The starting design is a nanobody (VHH) modelled against a DNA-binding transcriptional regulator of the PadR family. All structures and outcomes here are model predictions, and none has been measured experimentally.

Target sequence: MEINTQVLKGYIDTIILSLLNEGEMYGYQLANAVWERTGGNFELKEGTMYLSLKRLQANGFIESYWGGNEGGGARRKYYYILDSGKKLYDDKVKEWRLVKSLLDTFLKEGDDHDA

Starting nanobody: QVQLVETGGGLVQPGGSLRLSCTASGFTSNYNAMHWVRQAPGKGLEWLSGINWDSGVIFYADSVKGRFTISRDNAKNTLYLQMNSLQPDDTAVYFCAKGRSVARRNAFDYWGQGTQVTVSS

Backbone model:
């Protein structure tokens, strides 16, 4: 069963922050981590990802720098989380726990007749 | 628990070389930036060099560029600093530190205990 991406729209920023809590990353690395960690169930499209990164940076939750070319290699843009971003992530986790608890009251899996 | 432990310090003559090691344990991911910082007697902290998780980005302070080389071996969770052409003013306690980014040189989440390097004839 595929996840409807509109359901996840409000959580894209938080998903990216969760990955950046582990360390700095560049765009391809972020997209690949989402794919791998969800077992191939969710693909974070580049356009969506970069809009989220732009929004997070504009609001002061993350920062970026271009990878050095001291060895003459290709340059990559790396992103890292700021203290405000870590706080935003923590607040979103608390919010999610409340939402999940409230929704679990009403959203129940059907039982088999023999279950 | 995160721990950083430096080794390889000691007494060396001017013009000599030393290789410092920093072994890291307790990290939950490999996406860390590592740095070397030193503190000379009676002075503040001086950032020396940083390296990102895949060694693709490396920075050096001007004071050590060309003489010091940072590297890491992620399979051994070890950070290195090769120090060549040492002079008496390189005498300091050398620390390894872990930060959120190689670009952030003045705020680190974890520090080692330090290892003493003394350059004297």
């Amino acid at each position: 069963m595929e996840i409807n991406t509109q359901v996840l729209k409000g959580y894209i920023d938080t998903i990216i922050l969760s990955l950046l809590n582990e360390g700095e990353m560049y765009g391809y690395q972020l997209a690949n981590a989402v794919w791998e960690r969800t077992g191939g169930n969710f693909e974070l499209k580049e356009g969506t990802m970069y809009l989220s990164l732009k929004r997070l940076q504009a609001n002061g939750f993350i920062e970026s720098y271009w990878g050095g070319n001291e060895g003459g290699g290709a340059r990559r843009k790396y992103y890292y989380i700021l203290d405000s971003g870590k706080k935003l992530y923590d607040d979103k986790v608390k919010e999610w726990r409340l939402v999940k608890s409230l929704l679990d009251t009403f959203l129940k899996e059907g039982d088999d007749h023999d279950a | 628990q995160v721990q950083l432990v430096e080794t390889g310090g000691g007494l060396v003559q001017p013009g000599g070389s030393l290789r410092l090691s920093c072994t890291a344990s307790g990290f939950t991911s490999n996406y860390n930036a590592m740095h070397w910082v030193r503190q000379a007697p009676g002075k503040g902290l001086e950032w020396l060099s940083g390296i990102n998780w895949d060694s693709g980005v490396i920075f050096y302070a001007d004071s050590v560029k060309g003489r010091f080389t940072i590297s890491r071996d992620n399979a051994k969770n070890t950070l290195y600093l090769q120090m060549n052409s040492l002079q008496p003013d390189d005498t300091a306690v050398y620390f390894c530190a872990k930060g959120r980014s190689v670009a952030r040189r003045n705020a680190f989440d974890y520090w080692g205990q330090g290892t003493q390097v003394t350059v004297s004839s």

Numbering runs sequentially along each chain, with no antibody scheme. The binder's CDR1 lies along target E22 to M25, while in CDR2, W53 rests on target Q29 and V57 on target Y78. In CDR3, R100 forms a salt bridge with target D83, S101 and the V102 backbone hydrogen-bond to target E24, and V102 and A103 lean on target Y65. Each candidate mutates the working design, meaning the best binder so far.

## Candidate 1: S101G

Q: What happens when S101G removes a small side chain from CDR3?

A: The modelled interaction gets weaker, so serine stays. S101 hydrogen-bonds to target E24 and sits against target Y80, whereas the glycine variant cannot be placed reliably. Losing the hydroxyl and loosening the loop may both contribute.

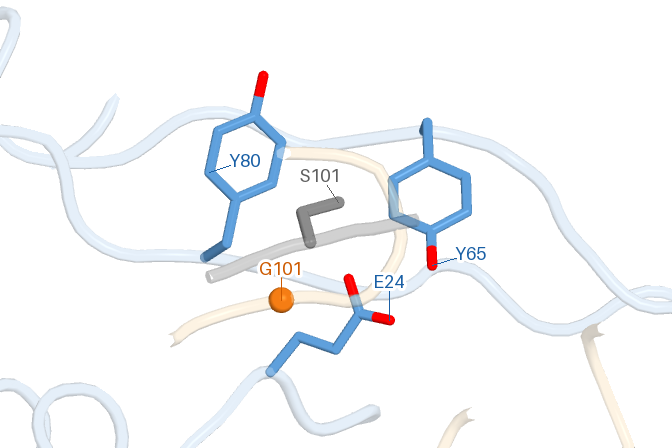
S101G beside target E24, Y65 and Y80, with the old side chain gray, the new one orange and target residues blue. Throughout, dashed lines are the polar contacts of just the one model drawn; the text goes by what most predictions agree on, which may be fewer bonds.

## Candidate 2: D54F

Q: How does D54F, an acid exchanged for an aromatic ring in CDR2, fare?

A: Computed binding goes up, and this becomes the working design. D54 only grazes target Y78, while F54 packs against target Q29. Binder W53 gives up its own contact with Q29, and binder F59 gains one with target Y65. The ring probably offers more packing surface than the short carboxylate.

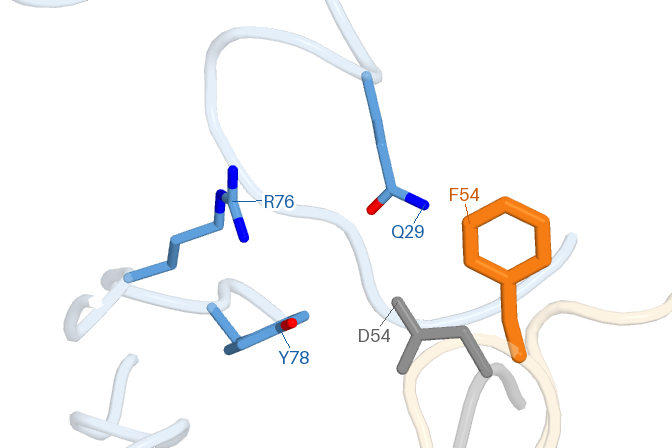
D54F with target Q29, R76 and Y78.

## Candidate 3: R100Y

Q: What does an aromatic ring do in CDR3, through R100Y?

A: The predicted effect is negative, and the mutation is dropped. R100 pairs with target D83 and lies against I81 and K86, despite sharing the positive charge of K86. Tyrosine would relieve that repulsion but forfeit the salt bridge, and its variant has no dependable pose. A flexible, positive side chain may suit this spot better.

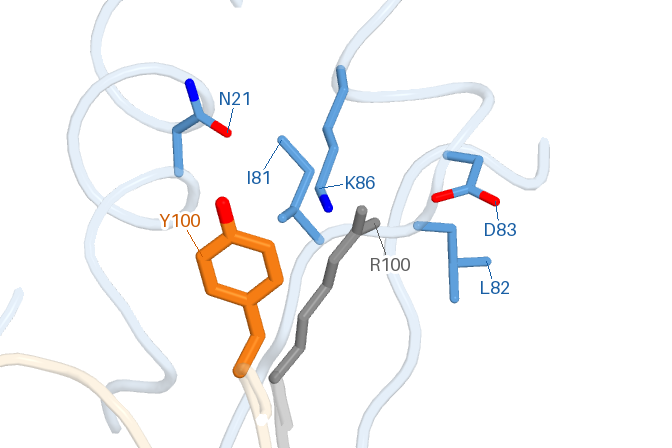
R100Y among target N21, I81, D83 and K86.

## Candidate 4: V57T

Q: Does it matter if V57T swaps a methyl for a hydroxyl in CDR2?

A: Computed binding goes down sharply, so valine remains. V57 nestles against target G67 and Y78, and with threonine the binder's placement becomes uncertain. Since the shapes are alike, the likely cost is putting a polar group into a nonpolar contact.

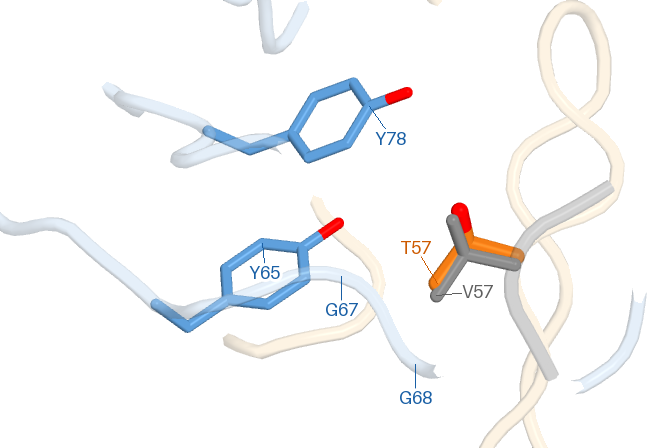
V57T near target Y65, G67, G68 and Y78.

## Candidate 5: F59V

Q: What follows when F59V shrinks a hydrophobic side chain in CDR2?

A: The mutation is predicted to be very damaging and is discarded. F59 rests on target Y65, and the valine variant finds no convincing pose. Valine may be too short to reach that ring in the present arrangement.

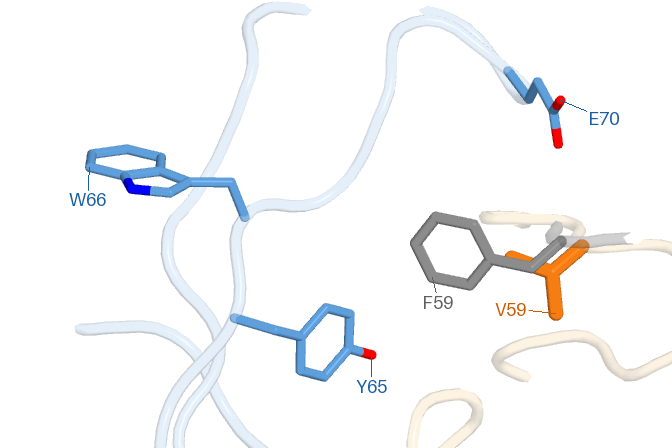
F59V with target Y65, W66 and E70.

## Candidate 6: S101D

Q: How does CDR3 respond to the negative charge of S101D?

A: The modelled interaction gets much weaker, and S101 is retained. No trustworthy pose emerges. Serine can donate a hydrogen bond to target E24, whereas aspartate would set one acid beside another, a plausible source of repulsion.

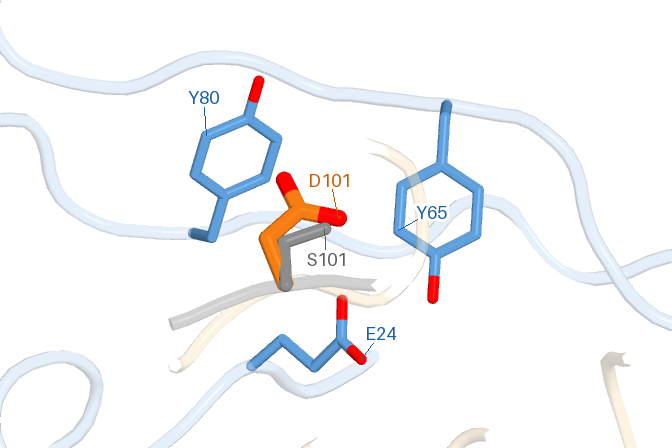
S101D laid onto the earlier design's pose, beside target E24, Y65 and Y80.

## Candidate 7: G56D and R100K

Q: What comes of combining G56D in CDR2 with R100K in CDR3?

A: Computed binding goes up greatly, and both mutations enter the working design. G56 has no lasting contact, but D56 lies against target G67 and hydrogen-bonds to Y78 and the G68 backbone. Glycine-rich loops expose backbone amides, which are natural partners for aspartate.

K100 lacks arginine's salt bridge to target D83, but also its closeness to positive K86. It still touches target I81, and now hydrogen-bonds to N21 and, backbone to backbone, to E24. Elsewhere, binder N52 bonds to target Y65 and F54 reaches target Y26 and R76, while V57 leaves target Y78 and F59 leaves target Y65. This candidate alone cannot divide the credit between the mutations.

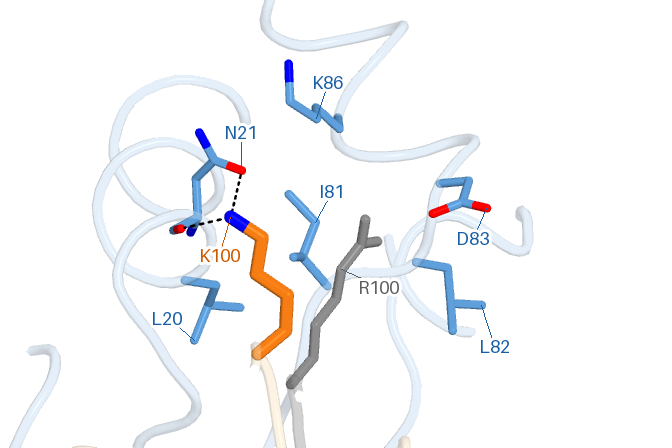
R100K among target N21, I81, D83 and K86.

## Candidate 8: D56I and S101N

Q: Where do D56I in CDR2 and S101N in CDR3 lead?

A: The predicted effect is strongly negative, and neither is kept. The variant's position is unresolved. Isoleucine cannot reproduce the side-chain hydrogen bonds of D56 to target G68 and Y78, and asparagine may fit poorly where serine meets target E24 and Y80. Either or both could be responsible.

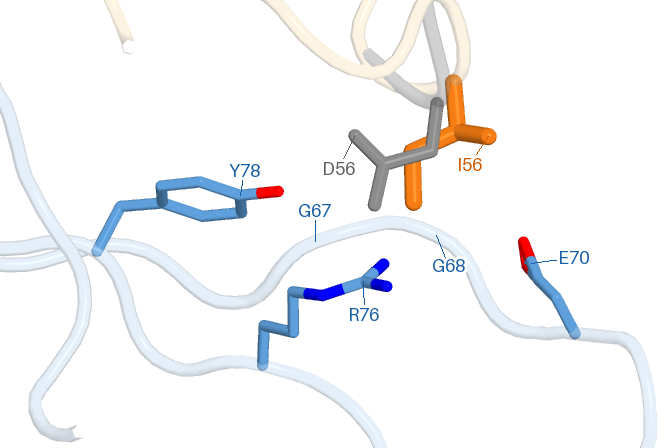
D56I laid onto the earlier design's pose, near target G67, G68 and Y78.

## Candidate 9: V57T

Q: What does V57T do in the current working design?

A: This time it is predicted to be tolerated, with about the same result, and valine stays. V57 touches target Y65 and G67, while T57 keeps Y65 and hydrogen-bonds to the G68 backbone. Binder D56 loses a bond to that backbone, perhaps offsetting the gain. Position 57 no longer packs against target Y78, which may explain why polarity now costs less.

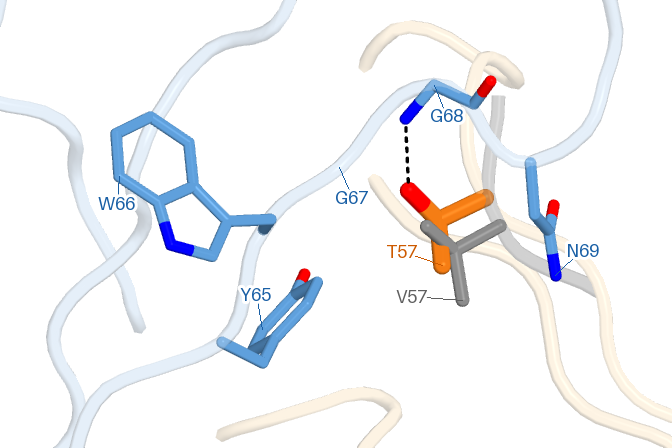
V57T beside target Y65, G67 and G68.

## Candidate 10: T28Y and S101R

Q: How do two larger side chains, T28Y in CDR1 and S101R in CDR3, fare?

A: The modelled interaction gets far weaker, so both are set aside. T28 has no stable target contact, S101 fits against target E24 and Y80, and the variant cannot be positioned with confidence. Arginine could complement the charge of E24 but may be too bulky, though T28Y cannot be excluded as a cause.

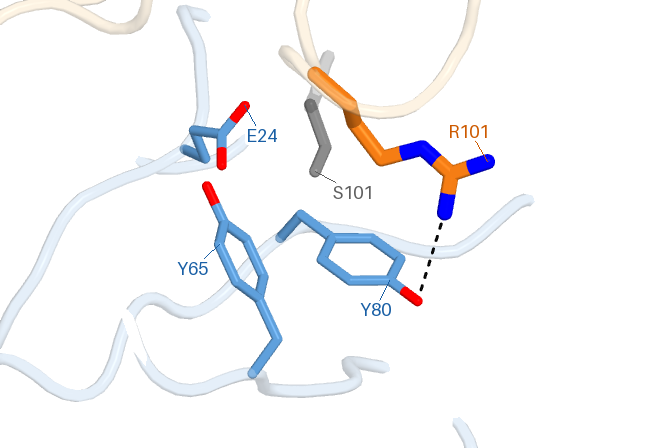
S101R with target E24, Y65 and Y80.

## Candidate 11: D56G

Q: What if D56G restores the original glycine in CDR2?

A: Computed binding goes down steeply, and D56 remains. Glycine has no side chain to bond with target G68 or Y78, and the pose becomes doubtful. Because K100 is still present, this isolates aspartate as important to the working design.

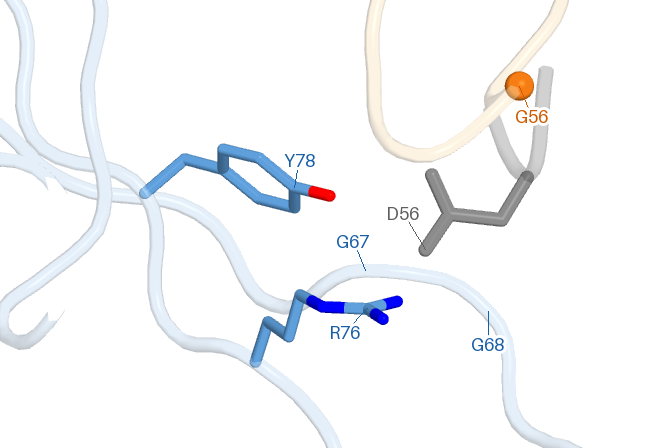
D56G laid onto the earlier design's pose, near target G67, G68 and Y78.

## Candidate 12: V102M and A103V

Q: What happens when V102M and A103V enlarge neighbouring CDR3 residues?

A: The pair is predicted to be highly damaging and is not adopted. Their own contacts do not explain this: both still touch target Y65, with 102 bonded to E24 and 103 against Y80. However, binder D56, K100 and R104 lose hydrogen bonds to target G68, N21 and I81 respectively, suggesting a wider shift.

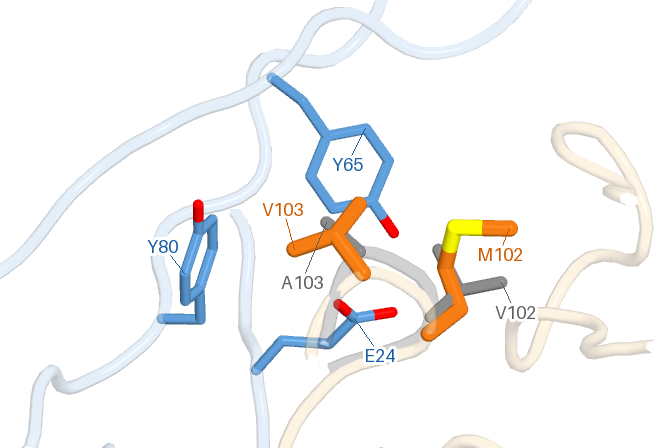
V102M and A103V with target E24, Y65 and Y80.

## Candidate 13: F54L

Q: How does F54L, aromatic to aliphatic in CDR2, compare?

A: The modelled interaction gets weaker, so phenylalanine stays. F54 packs against target Y26, R76 and Y78, which leucine merely brushes. Binder N52, D56 and K98 also lose hydrogen bonds. A broad, flat ring seems to offer something that hydrophobicity alone does not.

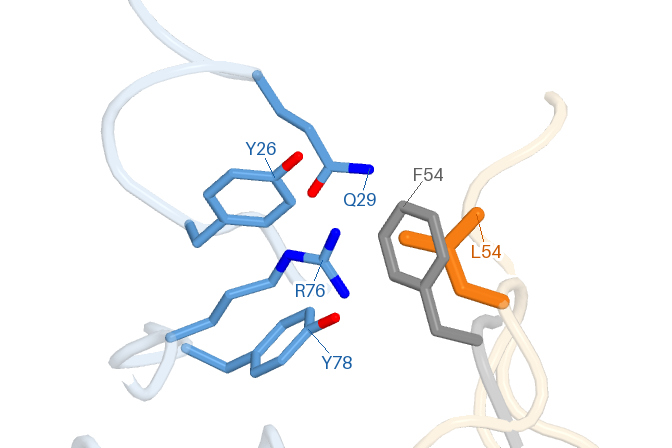
F54L among target Y26, Q29, R76 and Y78.

## Candidate 14: S101I

Q: What does S101I, a branched hydrophobic residue in CDR3, bring?

A: Its predicted effect is strongly negative, and serine is retained. I101 bonds to target E24 only through its backbone and touches Y65 instead of Y80. Some contacts appear elsewhere, but binder N52 and K98 lose hydrogen bonds. Taken together, the variants at 101 suggest a need for both small size and a hydroxyl.

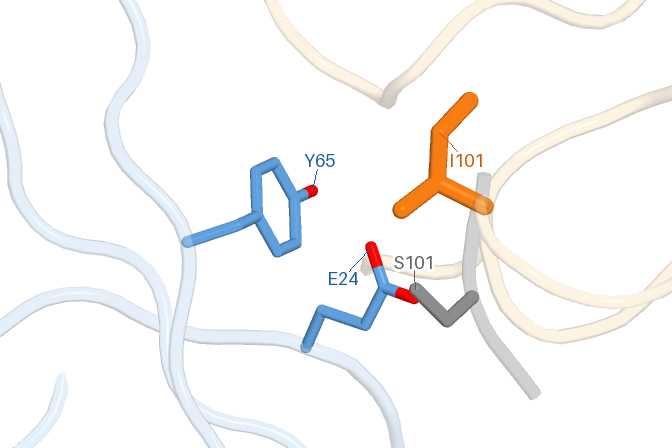
S101I beside target E24 and Y65, with the old binder laid onto the new pose.

## Candidate 15: A103V

Q: What does A103V do on its own in CDR3?

A: It is predicted to be advantageous and joins the working design. Like alanine, valine touches target Y65 and Y80, and it may fill the space by those rings more fully. Binder N30 gains contacts with target E22 and G23, while Y31 leaves target Q29 and K100 leaves target I81. The loss in candidate 12 therefore points to V102M, alone or in combination.

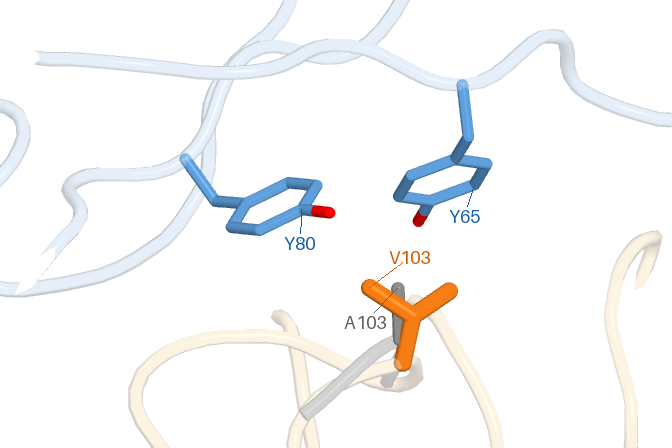
A103V with target Y65 and Y80.

## Candidate 16: K98Q

Q: What results when K98Q removes a charge from CDR3?

A: Computed binding goes down by a wide margin, so lysine stays. K98 hydrogen-bonds to the backbone of target E22, while glutamine makes no persistent contact. CDR1 also rearranges, with N30 leaving target E22 and G23 as S29 and Y31 move in. Lysine's reach and charged tip may help hold this edge in place.

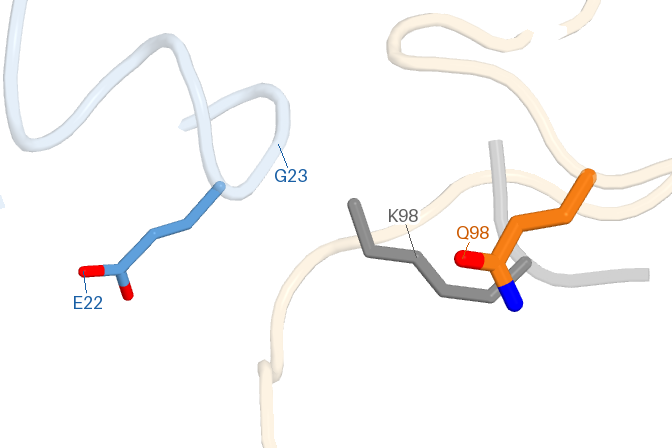
K98Q near target E22 and G23.

## What this target favors

The best design overall carries D54F, G56D, R100K and A103V. Its predicted binding is far stronger than that of the starting design, and its interface is modelled with confidence.

Final nanobody: QVQLVETGGGLVQPGGSLRLSCTASGFTSNYNAMHWVRQAPGKGLEWLSGINWFSDVIFYADSVKGRFTISRDNAKNTLYLQMNSLQPDDTAVYFCAKGKSVVRRNAFDYWGQGTQVTVSS

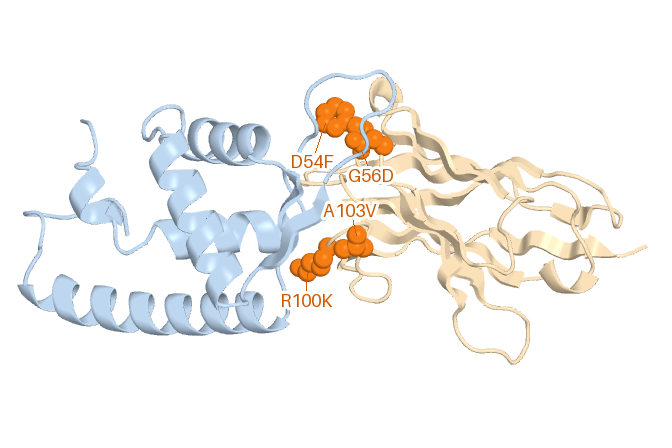
The whole final complex, with the target pale blue, the binder pale orange and side chains that differ from the start as orange spheres.

In CDR2, the predictions favor an aromatic ring at 54 against target Y26 and R76, and aspartate at 56 to bond with the target's G67 and G68 loop. Valine suits 57, with threonine tolerated only in the design containing D56 and K100.

In CDR3, they favor lysine at 98 for the target's E22 backbone, serine at 101 for target E24, and compact valines at 102 and 103 against the patch formed by target Y65 and Y80. Lysine at 100 fits beside target N21, although its benefit is never isolated.

The predictions argue against removing, charging or enlarging the side chain at 101, trading the lysine at 98 for glutamine, and placing tyrosine at 100 or methionine at 102 beside V103. They also disfavor losing the aspartate at 56, the ring at 54, or the ring at 59 while it rests on target Y65.